# Changing a nanobody against the DNA/RNA-binding protein Alba

The target is the DNA/RNA-binding protein Alba from unclassified Methanomassiliicoccales.

Target sequence: MFEGNVMFVGKKPIMSYVLTAVPKLEELGGLTVRARGMSISKAVDIALILQDRYVKECHIDAIDIRTEVLDGENGEKVKVSSIEIRLSSPVTTAK

Starting nanobody, numbered sequentially along its chain: QVQLVESGGGLVQPGRSLRLSCAASGYIDSLYPRAWYRQAPGKQRELVASIYATGYTRYADSVKGRFTISRDNGKNTVYLQMNSLKPEDTAVYYCNVGRPEYWGQGTQVTVSS

Modelled complex:
Amino acid sequence: MFEGNVMFVGKKPIMSYVLTAVPKLEELGGLTVRARGMSISKAVDIALILQDRYVKECHIDAIDIRTEVLDGENGEKVKVSSIEIRLSSPVTTAK
Amino acid sequence: QVQLVESGGGLVQPGRSLRLSCAASGYIDSLYPRAWYRQAPGKQRELVASIYATGYTRYADSVKGRFTISRDNGKNTVYLQMNSLKPEDTAVYYCNVGRPEYWGQGTQVTVSS
Repeated sequence: MFEGNVMFVGKKPIMSYVLTAVPKLEELGGLTVRARGMSISKAVDIALILQDRYVKECHIDAIDIRTEVLDGENGEKVKVSSIEIRLSSPVTTAK
Repeated sequence: QVQLVESGGGLVQPGRSLRLSCAASGYIDSLYPRAWYRQAPGKQRELVASIYATGYTRYADSVKGRFTISRDNGKNTVYLQMNSLKPEDTAVYYCNVGRPEYWGQGTQVTVSS
């Protein structure tokens, strides 16, 4: 389980998440991208775009996948896949 | 509070080696990357080498093959081995531990005949 700044991936466009994440990585040195189910591929895309194009010095340090159990309708338990992707970056020197 | 102390700098002839050390006091999340920077007179501070929690390393093109960053997993210490030093490597060298507010005084490296 990763600590630090967490960004939950939902229905917004990928680039909305990317642009929000850039200053967090640059200022704080770390970010965890978290997603469930259908948003998982989107989280992977966000992490790769950050690493490859926007914060070139950052690195994907860890990926954790797991099954989460959620409450469904009528109290049923529903299993979903989840992912956490940890990124870290050294301090930027530009101010 | 975190304090960073760089050491190991000096005046050396071209082609020689130096090893820089950076000792950190206080708690530092082991997951933040450690890095060495340098700043020559009249130039911006530049990233020289970084080492990530995974052990992955990156180097500026100007130092690849000559410099090696490493860390002591049991201590708050990061190292920079600098081989085949050139006059262009003359600068004040700083370490950082992934937190933008913590910088030490640096250590001077001068490479001159």

Every structure here, and every verdict on whether a change strengthens, weakens or maintains binding, is computed rather than measured.

1. Would glutamine in place of Arg58, in the nanobody's CDR2, hurt how it sticks to the target? Prediction: yes, it is expected to hurt. Glutamine keeps a polar side chain but gives up the positive charge and some reach. Neither the starting design nor this mutant can be placed reliably on the target, so contacts cannot explain the loss. The starting design remains the current lead.

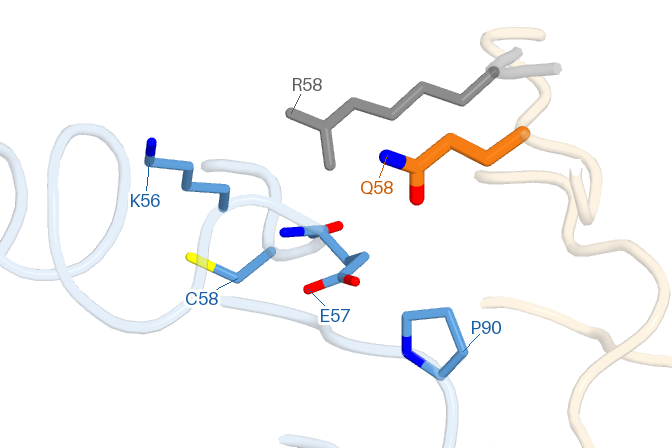
Glutamine in place of Arg58, with target Lys56, Glu57, Cys58 and Pro90; in the close-ups the old side chain is gray, the new one orange and the target's residues blue. The close-ups each come from a single predicted structure, whose polar contacts are dashed; a bond that most other predictions lack is treated as absent in the text.

2. Does a mutant with valine in place of Thr54 and lysine in place of Arg58, both in CDR2, keep, gain or lose binding? Prediction: it is likely to lose binding. Valine trades threonine's hydroxyl for a methyl group, while lysine keeps arginine's charge with fewer hydrogen-bond donors. The binding geometry is still uncertain, and neither change can be singled out.

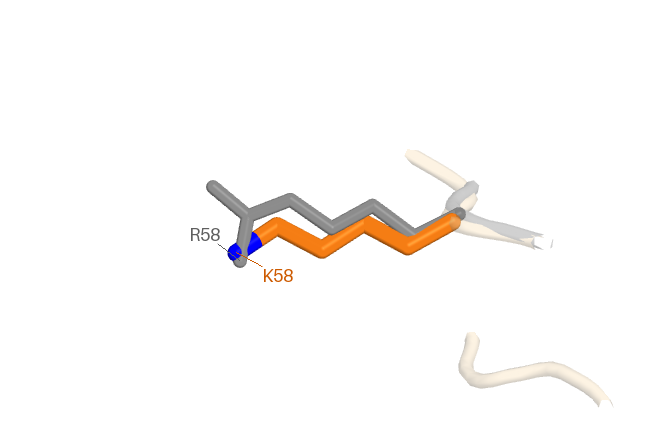
Lysine in place of Arg58, with the old binder laid onto the new pose and no target residue near enough to draw.

3. Do histidine in place of Arg58 in CDR2 and valine in place of Pro100 in CDR3 leave the target bound more firmly than the current lead does? Prediction: no, less firmly. Histidine is shorter than arginine and mostly uncharged, and valine frees the backbone from proline's ring. Without a dependable model of either complex, the cause stays open.

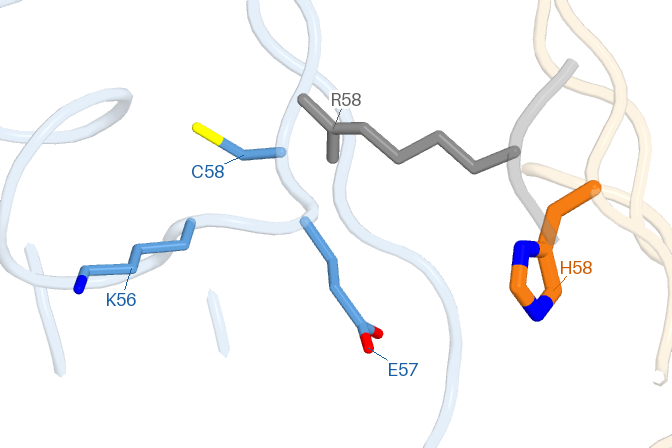
Histidine in place of Arg58, with target Lys56, Glu57 and Cys58.

4. Do alanine in place of Pro33 in CDR1 and arginine in place of Pro100 in CDR3 enhance binding? Prediction: yes, they enhance it. The nanobody, previously hard to place, now has a credible position on the target. Its Ala33 rests against target Pro90, and its Arg100 lies along target Glu27 and Val91. Removing the prolines restores backbone NH groups and may let the loops fit the surface, while arginine plausibly suits an acidic neighbor. The two changes share the credit, and both are carried into the new current lead.

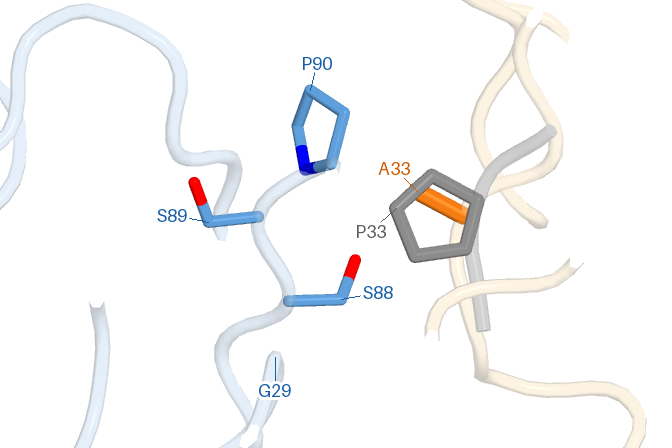
Alanine in place of Pro33, with target Gly29, Ser88, Ser89 and Pro90.

5. Is a mutant with serine in place of Tyr27 in CDR1 and proline in place of Arg99 in CDR3 better, worse or tied? Prediction: worse. In the current lead, Tyr27 has no lasting contact with the target and Arg99 only grazes target Val91, yet the mutant has no well-defined placement. Such sparse contacts explain little. Proline may distort CDR3, or the tyrosine may help shape CDR1.

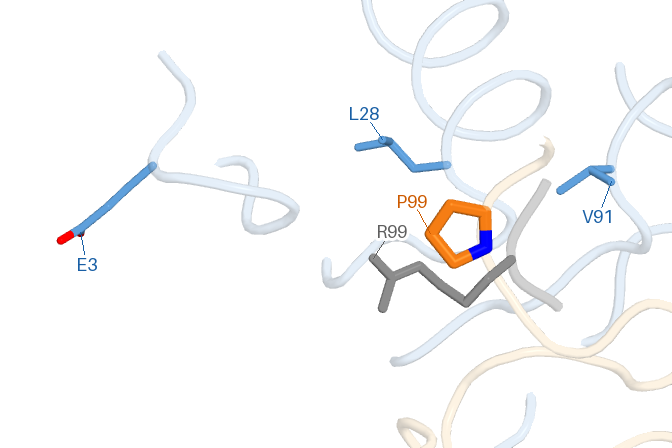
Proline in place of Arg99, with target Glu3, Leu28 and Val91.

6. Would phenylalanine in place of Asn96, in CDR3, hurt the nanobody's hold on the target? Prediction: yes, it should hurt badly. Asn96 just brushes target Val91, and with phenylalanine there the complex is no longer modelled reliably. An aromatic ring can be a good partner for valine, but only if it has room. This single change suggests that the position needs a smaller or more polar side chain.

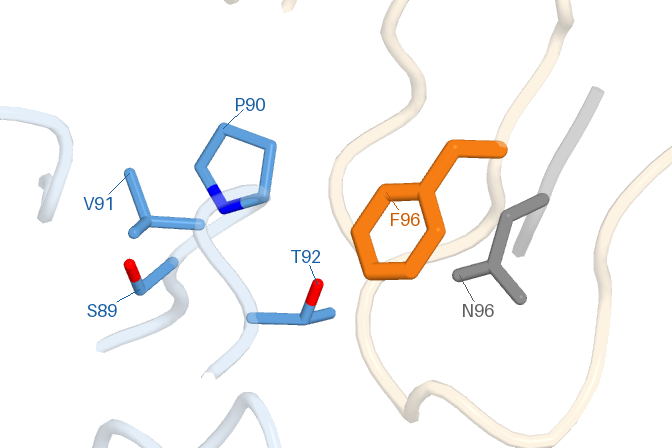
Phenylalanine in place of Asn96, with target Ser89, Pro90, Val91 and Thr92.

7. With leucine in place of Tyr52 in CDR2 and tryptophan in place of Gly98 in CDR3, is binding kept, gained or lost? Prediction: a large loss is likely. Tyr52 hydrogen-bonds to the backbone of target Glu57 and leans on target His59 and Pro90, while Gly98 skims target Leu28, Gly29 and Val91. The mutant finds no convincing fit. Leucine lacks both the ring and the hydroxyl of tyrosine, and tryptophan adds great bulk close to the target, so either could be responsible.

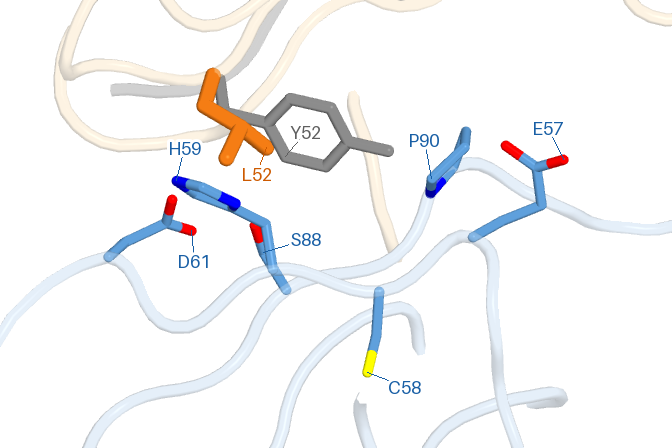
Leucine in place of Tyr52, laid onto the earlier design's pose, with target Glu57, His59, Ser88 and Pro90 among the residues drawn.

8. Does asparagine in place of Thr54, in CDR2, leave the target held more firmly than the current lead does? Prediction: yes, more firmly. Both residues hydrogen-bond to target His59 and sit against target Asp61, so the contacts alone do not explain the gain. Asparagine's amide reaches farther than threonine's hydroxyl and may meet this polar patch at a more comfortable angle. Asn54 joins Ala33 and Arg100 in the current lead.

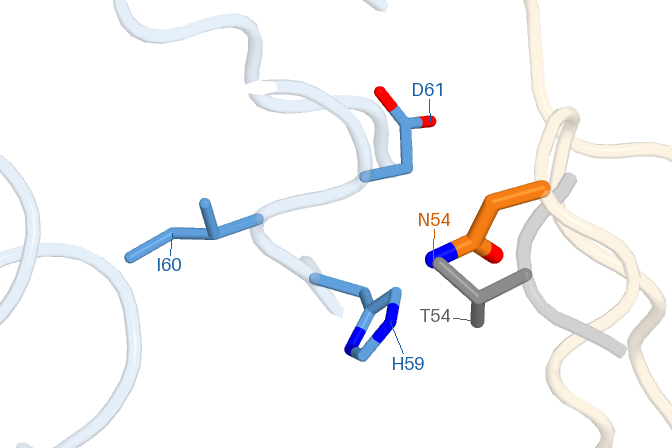
Asparagine in place of Thr54, with target His59, Ile60 and Asp61.

9. Does glycine in place of Arg100, in CDR3, enhance binding? Prediction: no, it reduces binding. In the current lead, Arg100 hydrogen-bonds to the backbone of target Glu26 and presses against target Val91. Glycine loses the bond and scarcely reaches that valine, and the nanobody's framework Trp103 loses contact with it too. The long side chain therefore seems both to grip the target and to steady the neighboring interface.

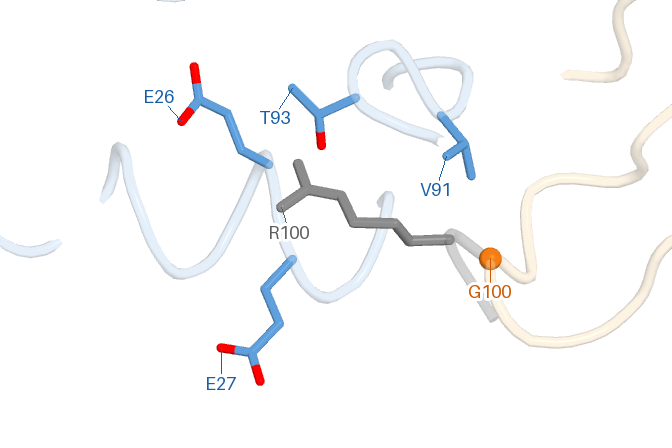
Glycine in place of Arg100, with target Glu26, Glu27, Val91 and Thr93.

10. Which tag fits isoleucine in place of both Asn54 and Tyr56 in CDR2: better, worse or tie? Prediction: worse, by a wide margin. Asn54 hydrogen-bonds to target His59 and touches target Asp61, and Tyr56 rests on the same histidine. With two isoleucines, the nanobody's position becomes uncertain. Side chains that cannot form hydrogen bonds probably suit this polar strand poorly, although the two effects cannot be separated.

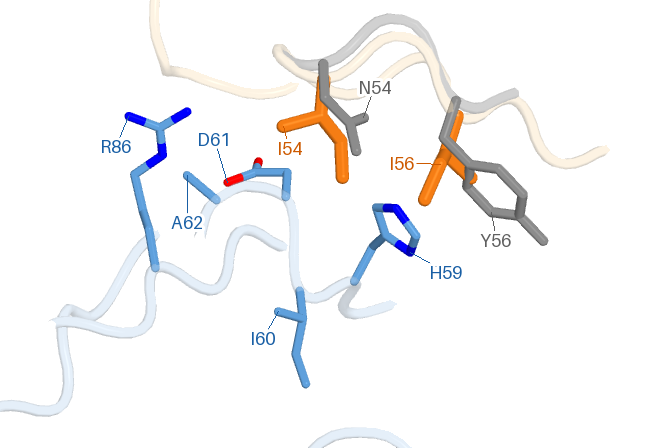
Isoleucine in place of Asn54 and Tyr56, laid onto the earlier design's pose, with target His59, Ile60, Asp61, Ala62 and Arg86.

11. Would aspartate in place of Asn54 in CDR2, together with arginine in place of Gly98 in CDR3, hurt binding? Prediction: yes, it is expected to hurt severely. No trustworthy arrangement of the complex remains. Where Asn54 meets target His59 and Asp61, aspartate would put one negative charge beside another. Arginine may also crowd the space where Gly98 lightly touches target Leu28, Gly29, Ser89 and Val91.

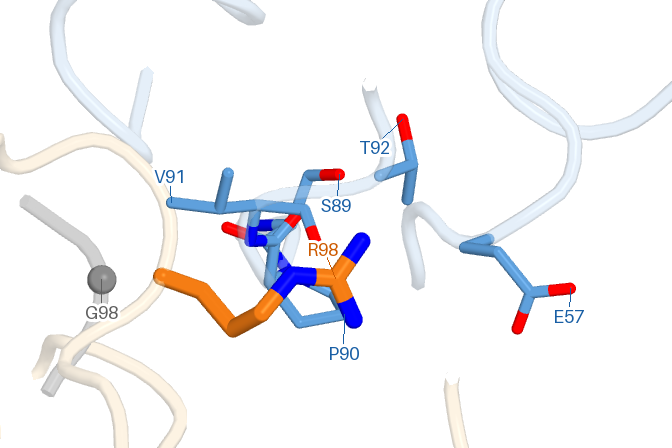
Arginine in place of Gly98, laid onto the earlier design's pose, with target Glu57, Ser89, Pro90, Val91 and Thr92.

12. Should threonine in place of Ser50 and arginine in place of Tyr56, both in CDR2, keep, gain or lose binding? Prediction: a large gain is likely. Ser50 hardly reaches target Pro90, whereas Thr50, with its extra methyl group, settles against it. Arg56 lies on target His59 as the tyrosine does, and its charge may suit the acidic residues nearby. In CDR1, Tyr32 gains contact with target Leu28, and Ala33 meets target Ser88 and forms a backbone-to-backbone hydrogen bond with target Gly29. In exchange, the nanobody's Tyr37 no longer rests on target Val91, and its Arg58 gives up close packing with target Glu57 and a hydrogen bond to the backbone of target Cys58. The nanobody appears to reseat itself, though neither change can claim this alone. Both enter the current lead.

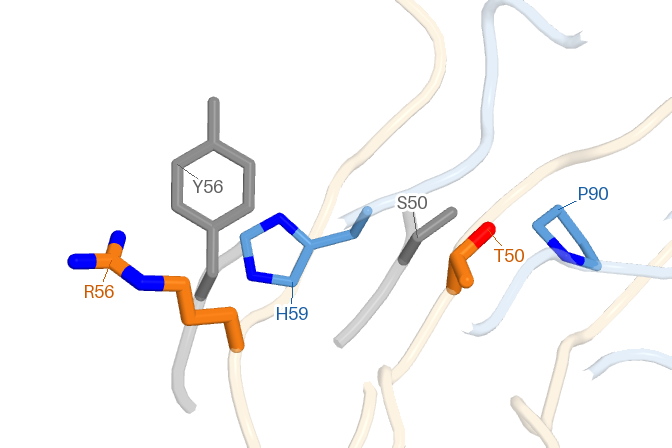
Arginine in place of Tyr56 and threonine in place of Ser50, with target His59 and Pro90.

13. Is the target bound more firmly with glutamine in place of Tyr32 in CDR1 and leucine in place of Asn96 in CDR3? Prediction: no, far less firmly. Tyr32 covers target Leu28, Gly29 and Gly30, and Asn96 now sits against target Val91. The mutant cannot be positioned with confidence. A flat ring plausibly covers glycine-rich backbone better than flexible glutamine does, and leucine, like phenylalanine earlier, removes the polar amide at position 96.

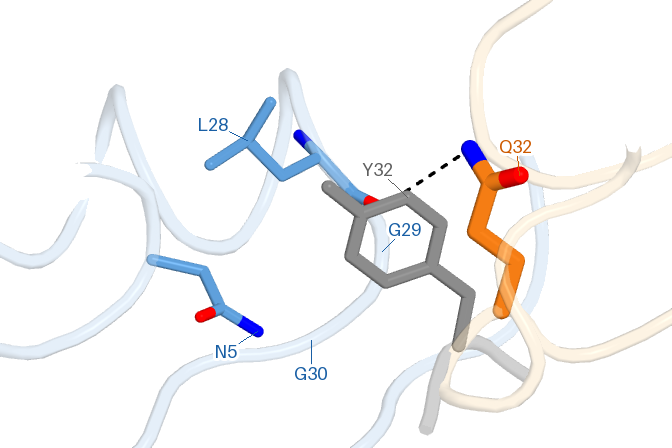
Glutamine in place of Tyr32, with target Asn5, Leu28, Gly29 and Gly30.

14. Do tyrosine in place of Thr50 and histidine in place of Asn54, both in CDR2, enhance binding? Prediction: no, they reduce it sharply. Thr50 fits against target Pro90, while Asn54 now hydrogen-bonds to both target His59 and the backbone of target Asp61. The mutant has no clear docking position. Tyrosine is probably too large for threonine's space, and a histidine ring may not reproduce the amide's bonding geometry.

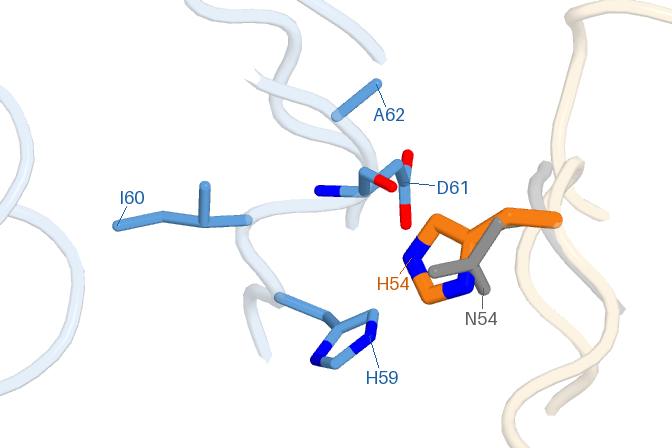
Histidine in place of Asn54, laid onto the earlier design's pose, with target His59, Ile60, Asp61 and Ala62.

15. Is the mutant with proline in place of Tyr32 in CDR1 and leucine in place of Arg99 in CDR3 better, worse or tied? Prediction: much worse. Its placement on the target is unresolved. Proline removes the aromatic ring lying over target Leu28, Gly29 and Gly30, and may bend the nanobody's backbone next to Ala33. Arg99 bonds to target Leu28 backbone to backbone, which leucine could in principle also do, but an effect on loop shape cannot be excluded.

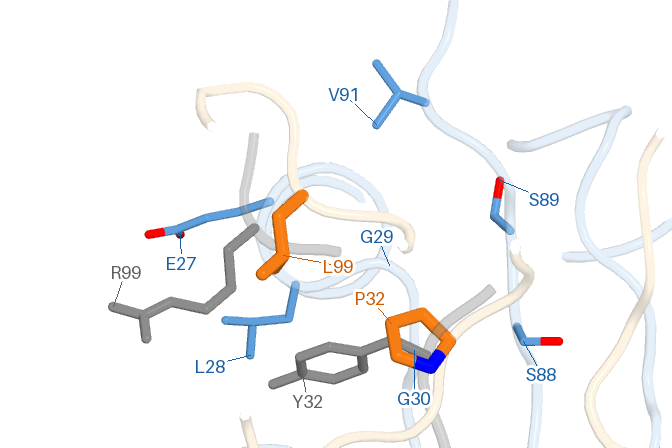
Proline in place of Tyr32 and leucine in place of Arg99, with target Glu27, Leu28, Gly29, Gly30 and Val91 among the residues drawn.

16. Would glutamate in place of Asn54 and aspartate in place of Arg56, both in CDR2, hurt how the nanobody sticks? Prediction: yes, it should hurt greatly. The current lead uses Asn54 to engage target His59 and Asp61, with Arg56 against the same histidine. The mutant yields no reliable complex. Two new negative charges and a lost positive one likely cause repulsion on a stretch of the target that already carries Glu57 and Asp61.

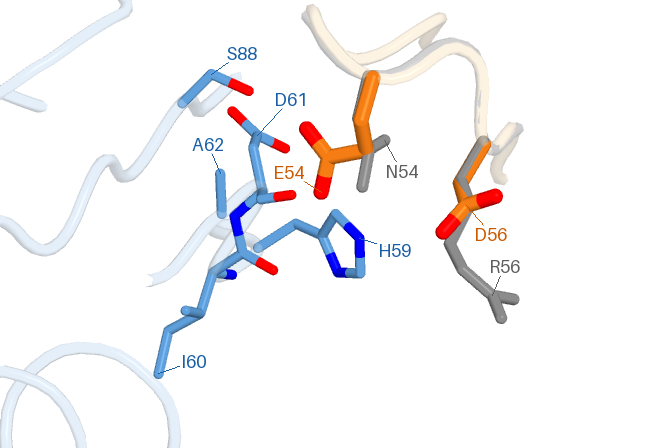
Glutamate in place of Asn54 and aspartate in place of Arg56, laid onto the earlier design's pose, with target His59, Ile60, Asp61, Ala62 and Ser88.

17. Does the mutant with isoleucine in place of Thr50, in CDR2, keep, gain or lose binding? Prediction: it is likely to lose a great deal. Ile50 keeps the contact with target Pro90 and adds target Ser89, and framework Arg45 gains a hydrogen bond through its backbone to target Thr93. However, the nanobody's Ala33 loses its backbone bond with target Gly29 and its contacts with target Ser88 and Ser89. The larger side chain may act as a wedge, gaining local contact while lifting part of CDR1 away.

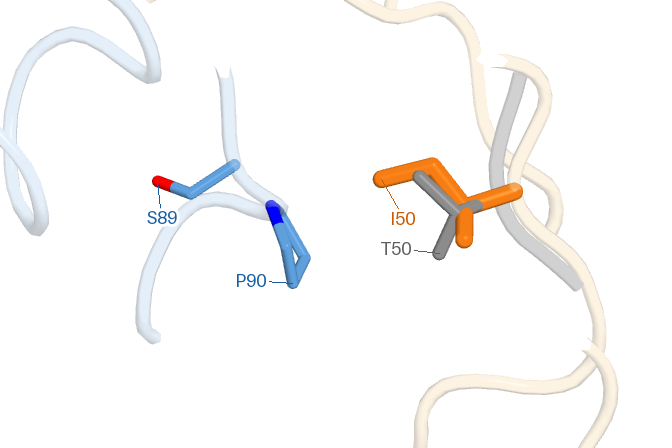
Isoleucine in place of Thr50, with target Ser89 and Pro90.

18. Do phenylalanine in place of Leu31 in CDR1 and threonine in place of Asn54 in CDR2 leave the target bound more firmly than the current lead does? Prediction: no, much less firmly. Phe31 retains leucine's contact with target Arg86 and also reaches target Phe2. Thr54 hydrogen-bonds to target His59 and touches both it and target Asp61, but lacks asparagine's bond to that aspartate's backbone. In CDR1, Tyr32 parts from target Leu28, and Ala33 loses target Ser88 and the bond with target Gly29. Threonine's weaker predicted showing earlier suggests that it contributes, though the larger ring may also displace CDR1.

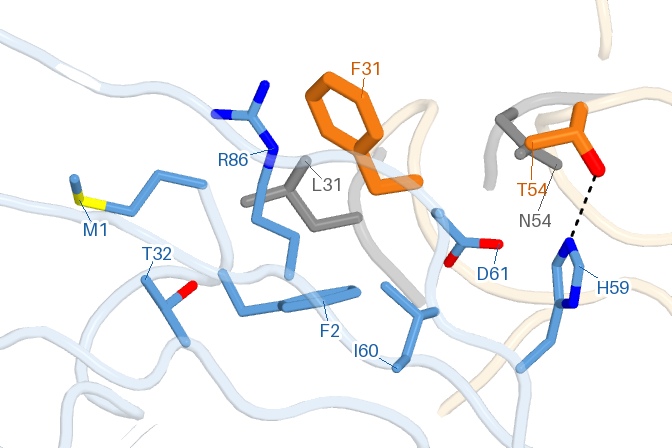
Phenylalanine in place of Leu31 and threonine in place of Asn54, with target Phe2, His59, Asp61 and Arg86 among the residues drawn.

The best design overall is mutant 12, which carries Ala33, Thr50, Asn54, Arg56 and Arg100. It is predicted to bind far better than the starting nanobody, and its interface is modelled with confidence.

Final sequence: QVQLVESGGGLVQPGRSLRLSCAASGYIDSLYARAWYRQAPGKQRELVATIYANGRTRYADSVKGRFTISRDNGKNTVYLQMNSLKPEDTAVYYCNVGRREYWGQGTQVTVSS

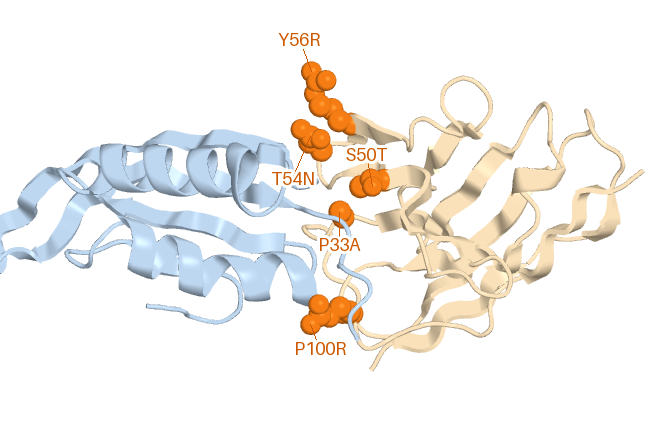
The whole final complex, with the target pale blue, the nanobody pale orange and the side chains that differ from the start as orange spheres.

The predictions favor a binder that wraps the target's Ser88 to Thr93 segment with compact side chains at the center and larger ones around them. On the nanobody, small Ala33 and Thr50 meet target Pro90, and polar Asn96 meets target Val91, while framework Tyr37, Arg45, Leu47 and Trp103 line the same loop. Along target Glu27 to Gly30, the favored design lays down aromatic Tyr32 and makes backbone hydrogen bonds from Ala33, Arg99 and Arg100. The long, positive Arg100 also forms a salt bridge with target Glu27.

Along target Lys56 to Asp61, the predictions favor hydrogen bonding and positive charge in CDR2. Tyr52 supplies a ring and a bond to the target's backbone, neutral Asn54 links target His59 and Asp61, Arg56 rests on that histidine, and Arg58 forms a salt bridge with target Glu57.

Single changes argue against isoleucine at nanobody position 50, phenylalanine at 96 and glycine at 100. Paired changes argue, less conclusively, against acidic or purely hydrophobic side chains at 54 and 56, bulk in place of Gly98, proline at 32, 33, 99 or 100, and the loss of Tyr32 or Tyr52. An added contact is not expected to pay if it comes with losing the backbone bond between the nanobody's Ala33 and target Gly29.